A site that mixes charged side chains, oily patches and backbone polar groups poses a chemical problem: a binder must make up for the water it displaces from each. Here that site belongs to a DUF6974 domain-containing protein from Pseudomonadota, and the binder is a nanobody.

Target sequence: MDLQTFKQGTRLHPGWERGEEEGYMMSNTKPALINYTLETFANERDMHWHLSQWEKRKAEYYPKLKAAGLKKMTGTKVWNKKGEAALGWIFEYEDAESFKKCQEIFGAIAREEAEEVPVIRQAFRGIVFDEEIL

Starting nanobody: QVQLVESGGGLVQPGGSLRLSCAASGRRINFYAMNWVRQPPGKGLEWVSGISASGGFTVYADSVEGRFTIIRDNDKKMVYLQMTSLKTEDTAVYYCARTGDIDSDDEYEGQGTQVTVSS

Predicted starting complex, target first:
């Protein structure tokens, strides 16, 4: 387990989300928001079990997430961190409003779907400032 | 909002035992995996142990495996860390943490509980 993961996972973000939630906009631009989540497991068995449960349930949740403004969800198996069992998730949202709606859906999933294996989550969120389709 | 209150720390001699408690609140705490982490003096946080929401699966850092046991009681919304064969290197502030939702960080909100192992 990575000590930096726990340390980063416990910090409250310094005011960024509060300012945006209070409706203050610095510009007329509505940039897309991307969330990347790293899920770390004790071992490969737990990681595969966790992924198999998501695979069974995703057909129920994807339509709700799409309706709430999730444009794309990408899952990756982290391959270049020796000895670590980890999944990376990328969530691409239309805007901050869509992100907030999807947060409620993910929270409802957690209420109905108990965590069956130990897991550590670290999430990063960014406002897109540059995008190029090549 | 989740509140986590750690207790049960204290001063013990090497080879001694302690049982830490974490009182968790929140409407859905029983659906989340829980972890213990610790911060030794002058060092960063280090992960100690984790437990699944049901309590059916547990995992331990190599440095504590065989000596520590993580337990949860979902009816009481409590998580425990039973520590035995304590060593001076186990001296730290111990925190419990709830895992985040898939789009969120794990949550640490307690003040922690001090464990001091010295002769």

Every structure is computed, and every effect comes from comparing predicted interfaces, with nothing measured. Numbering is sequential along each chain and follows no antibody scheme. Each trial alters the reference, the best nanobody so far, whose binding loops are called CDR1, CDR2 and CDR3.

Problem 1. Do F to Y at position 57 and D to Y at position 105 help or hinder binding?

Solution. They are predicted to help, and the variant becomes the reference. The start cannot be placed reliably on the target. Now Y57, in CDR2, hydrogen-bonds to target R45 and D46 and rests against V117 and P118. Y105, in CDR3, hydrogen-bonds to target H13. This trial alone cannot divide the credit.

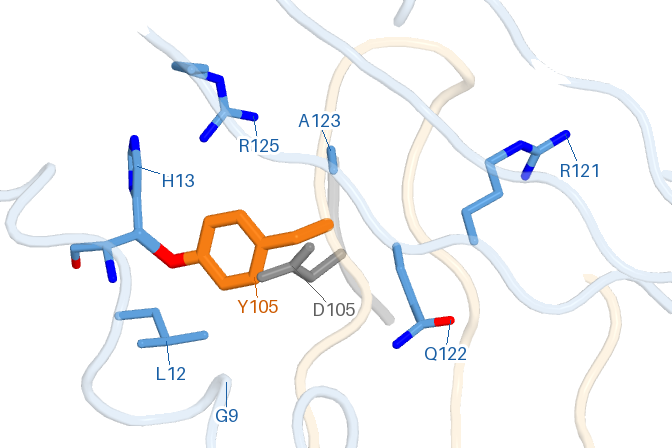
D to Y at position 105 near target H13 and A123, with the old side chain gray, the new orange and target residues blue. In every panel, a dashed line is a polar contact in that particular model; the text counts only contacts that most of the models share.

Problem 2. I to P at position 102 with D to N at position 103: good idea or bad?

Solution. Neither, really; predicted binding holds steady and the reference stays. In CDR3, proline keeps the backbone hydrogen bond to target T37 but loses W89 and F91, while N103 adds hydrogen bonds to target N35 and Y93. Loss and gain may cancel.

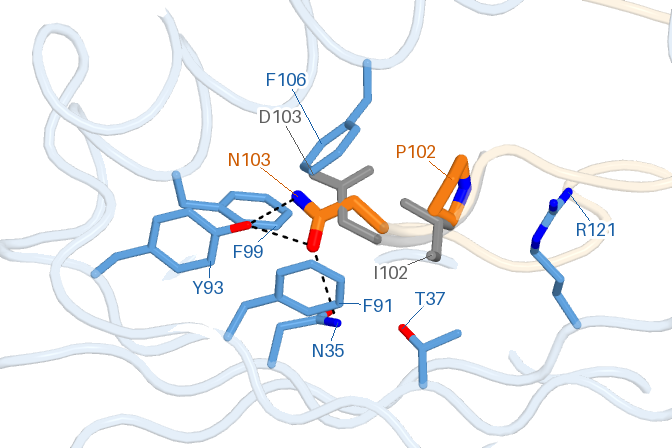
I to P at position 102 and D to N at position 103, near target N35, Y93 and F106.

Problem 3. With F to D at position 31 and D to N at position 103, is the nanobody a weaker or stronger partner?

Solution. Apparently neither, as modelled, so both are dropped. In CDR1, position 31 gives up target A110, R111 and a backbone bond with E115. The hydrogen bonds of N103, and new CDR2 contacts with target A114 and E115, may compensate.

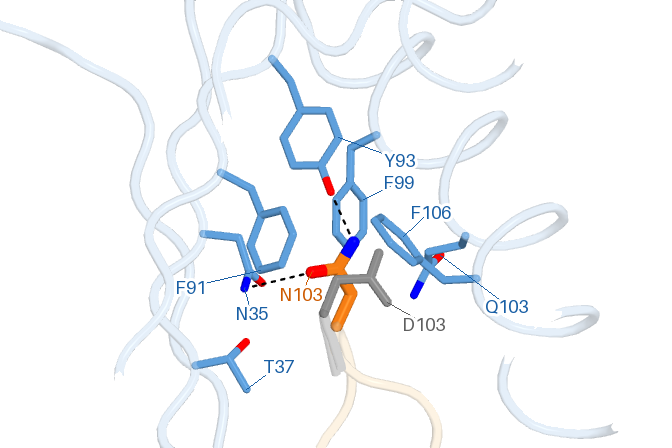
D to N at position 103, near target N35, Y93 and F99.

Problem 4. How does I to F at position 102 fare against the reference?

Solution. About equally in the prediction, and isoleucine stays. The ring keeps the same target neighbours, including W89, F91 and F106, and adds M73, but binder D101 loses target F106. This hydrophobic pocket seems to accept a ring without rewarding it.

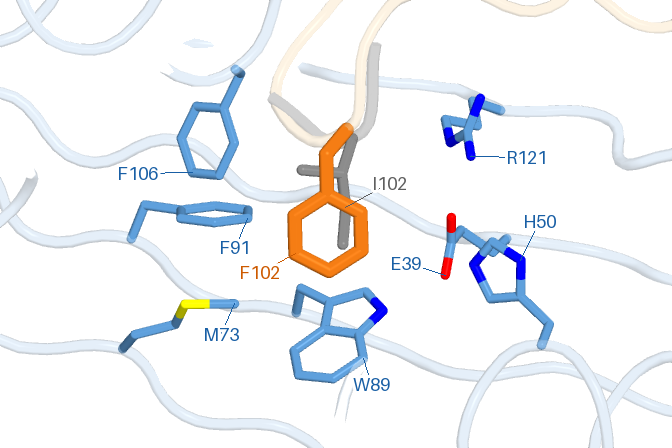
I to F at position 102, among target M73, W89, F91 and F106.

Problem 5. Is Y to E at position 57 an upgrade?

Solution. No, it is a large predicted downgrade, with no dependable binding arrangement. Glutamate removes the ring that lies on target V117 and P118 and would bring negative charge near D46, either of which could hurt. Tyrosine stays.

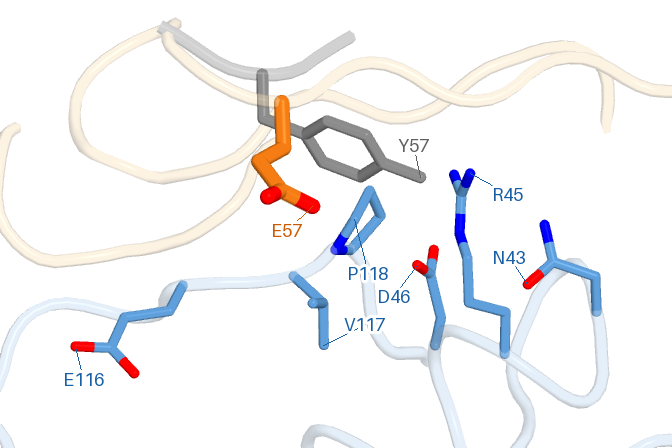
Y to E at position 57, near target R45, D46 and P118.

Problem 6. What is your verdict on R to E at position 28 with Y to Q at position 57: help, hindrance or neither?

Solution. A predicted hindrance, and neither is kept. The model again cannot settle on a placement. Reversing the charge beside target R111 looks sensible, so suspicion falls on losing tyrosine's flat surface, although the substitutions are not separated.

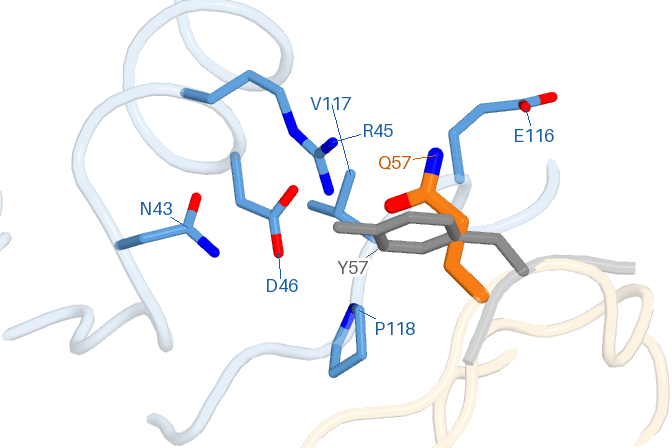
Y to Q at position 57, near target R45, D46 and V117.

Problem 7. F to D at position 31 with D to S at position 106: good idea or bad?

Solution. Bad; predicted binding drops and the reference stands. S106 still hydrogen-bonds to the backbone of target R121, but D31 only grazes target A114, and the nanobody shifts. Since D31 also appears in the neutral third trial, its cost may depend on the accompanying substitution.

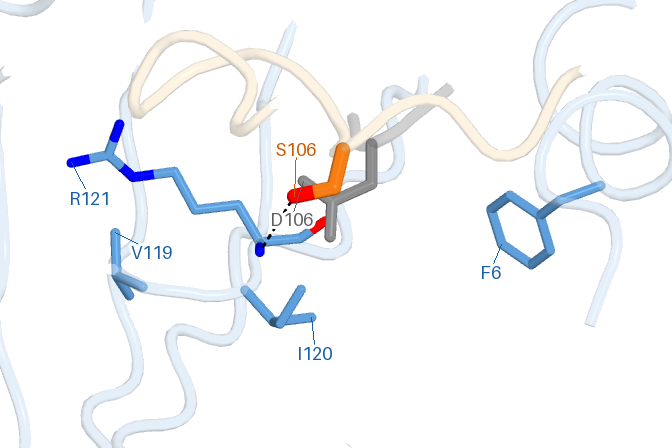
D to S at position 106, near target I120 and R121.

Problem 8. Does Y to W at position 105 make a weaker or stronger partner?

Solution. Neither, by computation, so it is set aside. Tryptophan trades target H13 and A123 for T10, R11 and L12, apparently an even exchange.

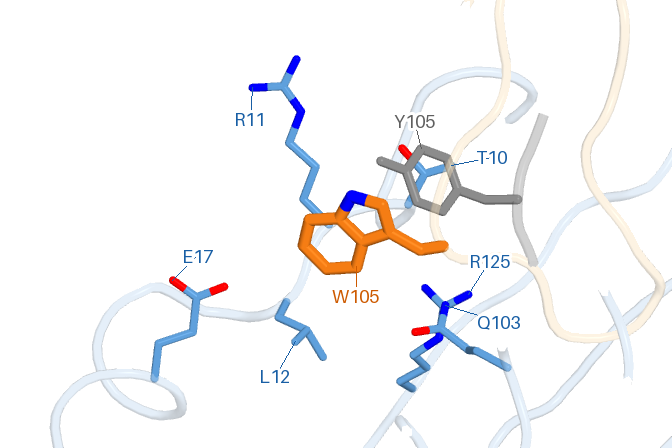
Y to W at position 105 near target T10, R11 and L12, with the old binder laid onto the new pose.

Problem 9. How does Y to D at position 105 fare?

Solution. It fares better in the prediction and becomes the reference. Aspartate leaves target H13 and hydrogen-bonds to the backbone of A123; a small acid may also suit nearby target R121 and R125. With the starting residue restored, only Y57 differs from the start, which credits the first gain to that tyrosine, probably through its hydroxyl.

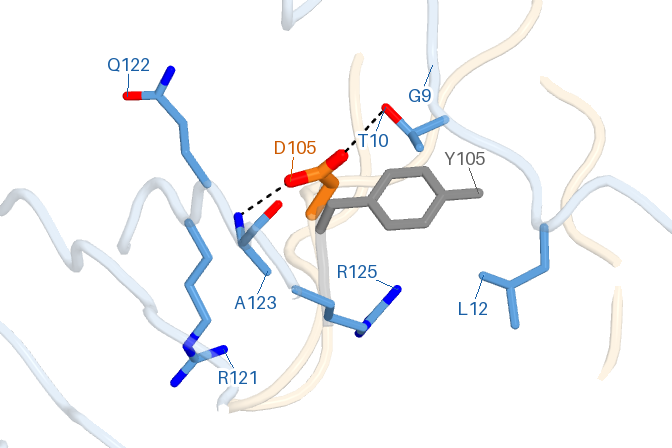
Y to D at position 105, near target R121, A123 and R125.

Problem 10. Is I to W at position 102 with Y to F at position 108 an upgrade?

Solution. No, a predicted downgrade, and both are discarded. W102 reaches target H50 and W54 but loses E39 and F91, while F108 touches target F6 as well as K7. The contacts do not clearly explain the decline, though tryptophan may be too bulky.

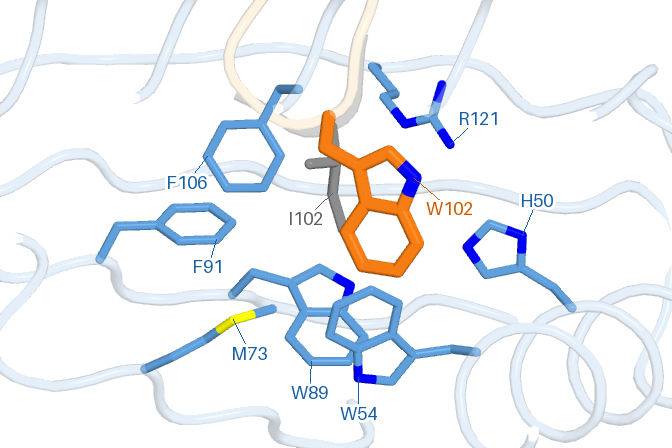
I to W at position 102, among target H50, W54, W89 and F106.

Problem 11. Are R to G at position 28 and F to L at position 31 a help, a hindrance or neither?

Solution. A great help, the model predicts, and both enter the reference. Glycine removes a positive charge beside target R111. Leucine preserves contact with target R111 and A114 and the backbone bond with E115, and binder Y32 now meets R111. Reduced repulsion is plausible but uncertain, because binder R27 moves close to that same arginine. Neither substitution can claim the gain alone.

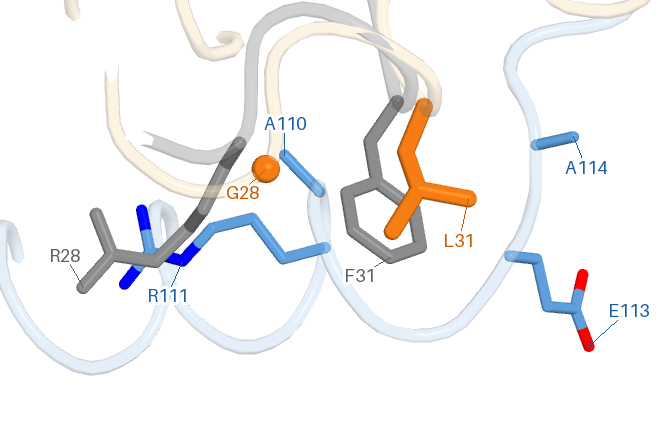
R to G at position 28 and F to L at position 31, near target R111 and A114.

Problem 12. D to P at position 103: good idea or bad?

Solution. Bad; predicted binding falls sharply, so aspartate stays. Proline, which has no backbone NH, loses this position's backbone bond to target R125 and bonds to T37 instead. Binder S104 picks up the R125 link, but CDR1 loses packing against target A110 and R111. The rigid ring may distort the fit.

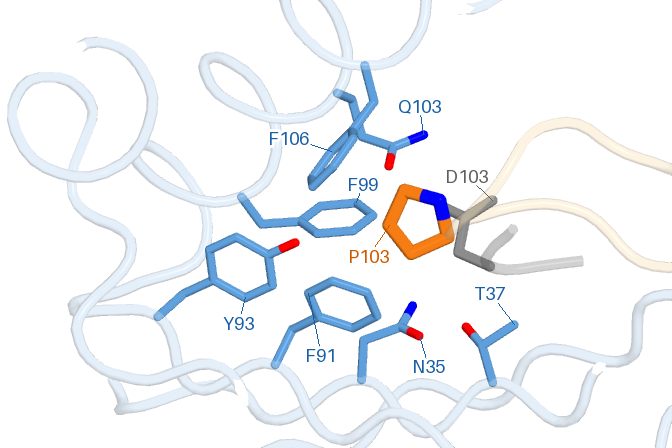
D to P at position 103, near target N35, T37 and F106.

Problem 13. Is the variant with A to H at position 33 a weaker or stronger partner?

Solution. Much weaker, as modelled, and it is dropped. In CDR1, alanine nestles against target E115 and bonds to it through the backbone. Histidine touches target E116 and P118 instead, suggesting that its bulk prevents that close approach.

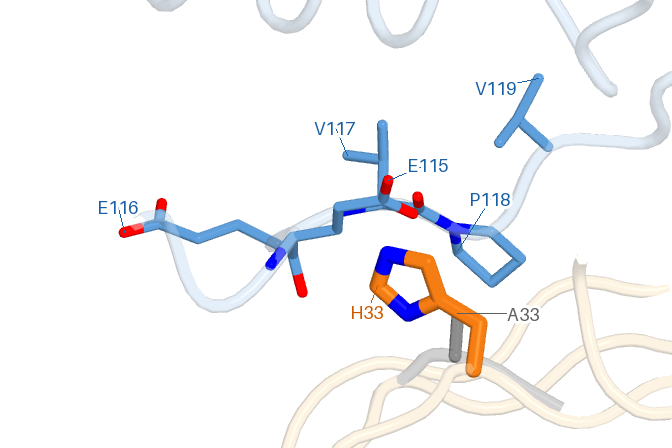
A to H at position 33, near target E115, E116 and P118.

Problem 14. How do S to W at position 104 and D to F at position 105 fare?

Solution. Far worse in the prediction, leaving no trustworthy placement, so the reference holds. S104 hydrogen-bonds to target R125, and D105 to the backbone of target A123. Two large aromatic residues probably cannot replace these polar links.

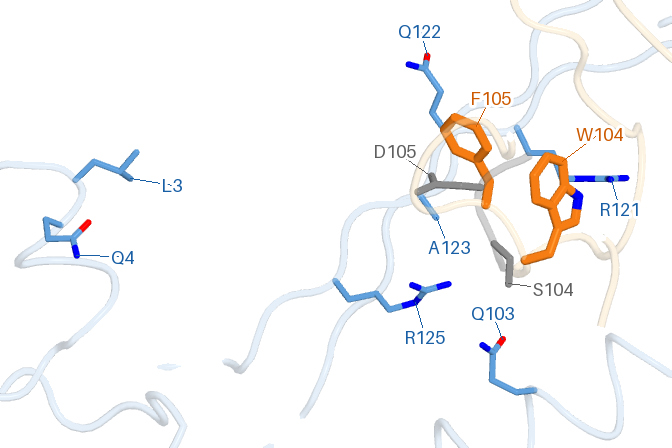
S to W at position 104 and D to F at position 105, near target A123 and R125.

Problem 15. Is L to H at position 31 with V to N at position 59 an upgrade?

Solution. No, a steep predicted downgrade, and neither is retained. H31 loses target A114 and the backbone bond with E115. N59, just past CDR2, gains a hydrogen bond to target D46 but leaves P118. The new bond seems a poor return for the lost contacts.

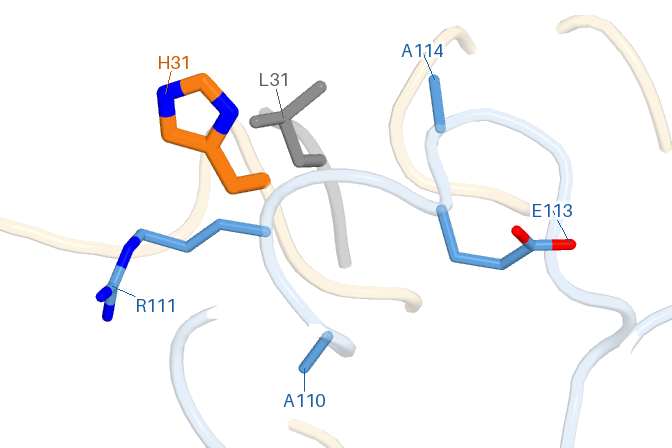
L to H at position 31, near target R111 and A114.

Problem 16. What is your verdict on E to L at position 107: help, hindrance or neither?

Solution. A predicted help, and it is carried forward. Neither residue at this CDR3 position touches the target consistently, although framework L45 gains contact with target F6. The effect is presumably indirect, and the contacts leave its cause open.

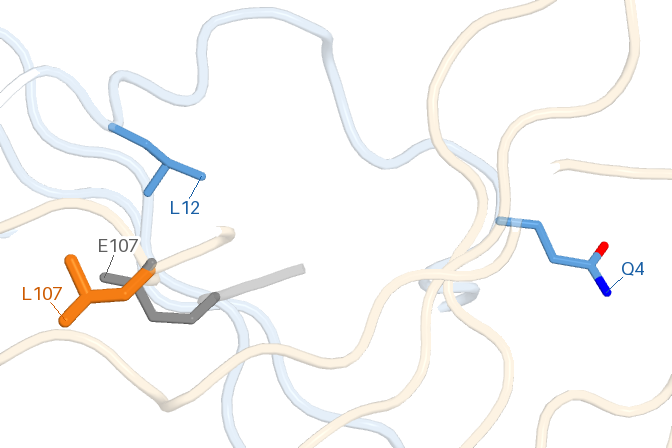
E to L at position 107, with target Q4 and L12.

The best design overall carries G28, L31, Y57 and L107. It has a confidently modelled interface and is predicted to bind far better than the start.

Its sequence: QVQLVESGGGLVQPGGSLRLSCAASGRGINLYAMNWVRQPPGKGLEWVSGISASGGYTVYADSVEGRFTIIRDNDKKMVYLQMTSLKTEDTAVYYCARTGDIDSDDLYEGQGTQVTVSS

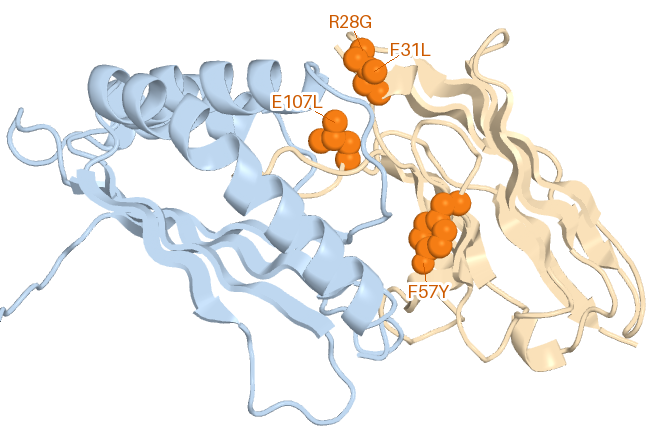
The final complex, with the target pale blue, the binder pale orange and side chains that differ from the start as orange spheres.

For this target, the predictions favor tyrosine at binder position 57, combining hydrogen bonds to target R45 and D46 with packing against V117 and P118. In CDR1 they favor glycine at 28 together with leucine at 31, and a small alanine at 33, close to target E115. In CDR3 they favor a moderately sized hydrophobic residue at 102 against target W89, F91 and F106, small polar residues at 103 to 106 along the target strand from R121 to R125, and leucine over glutamate at 107.

They argue against glutamate at 57, histidine at 33, proline at 103 and paired aromatics at 104 and 105. Glutamine at 57, tryptophan at 102 and polar replacements at 31 and 59 also deserve caution, though each is tested only alongside another substitution.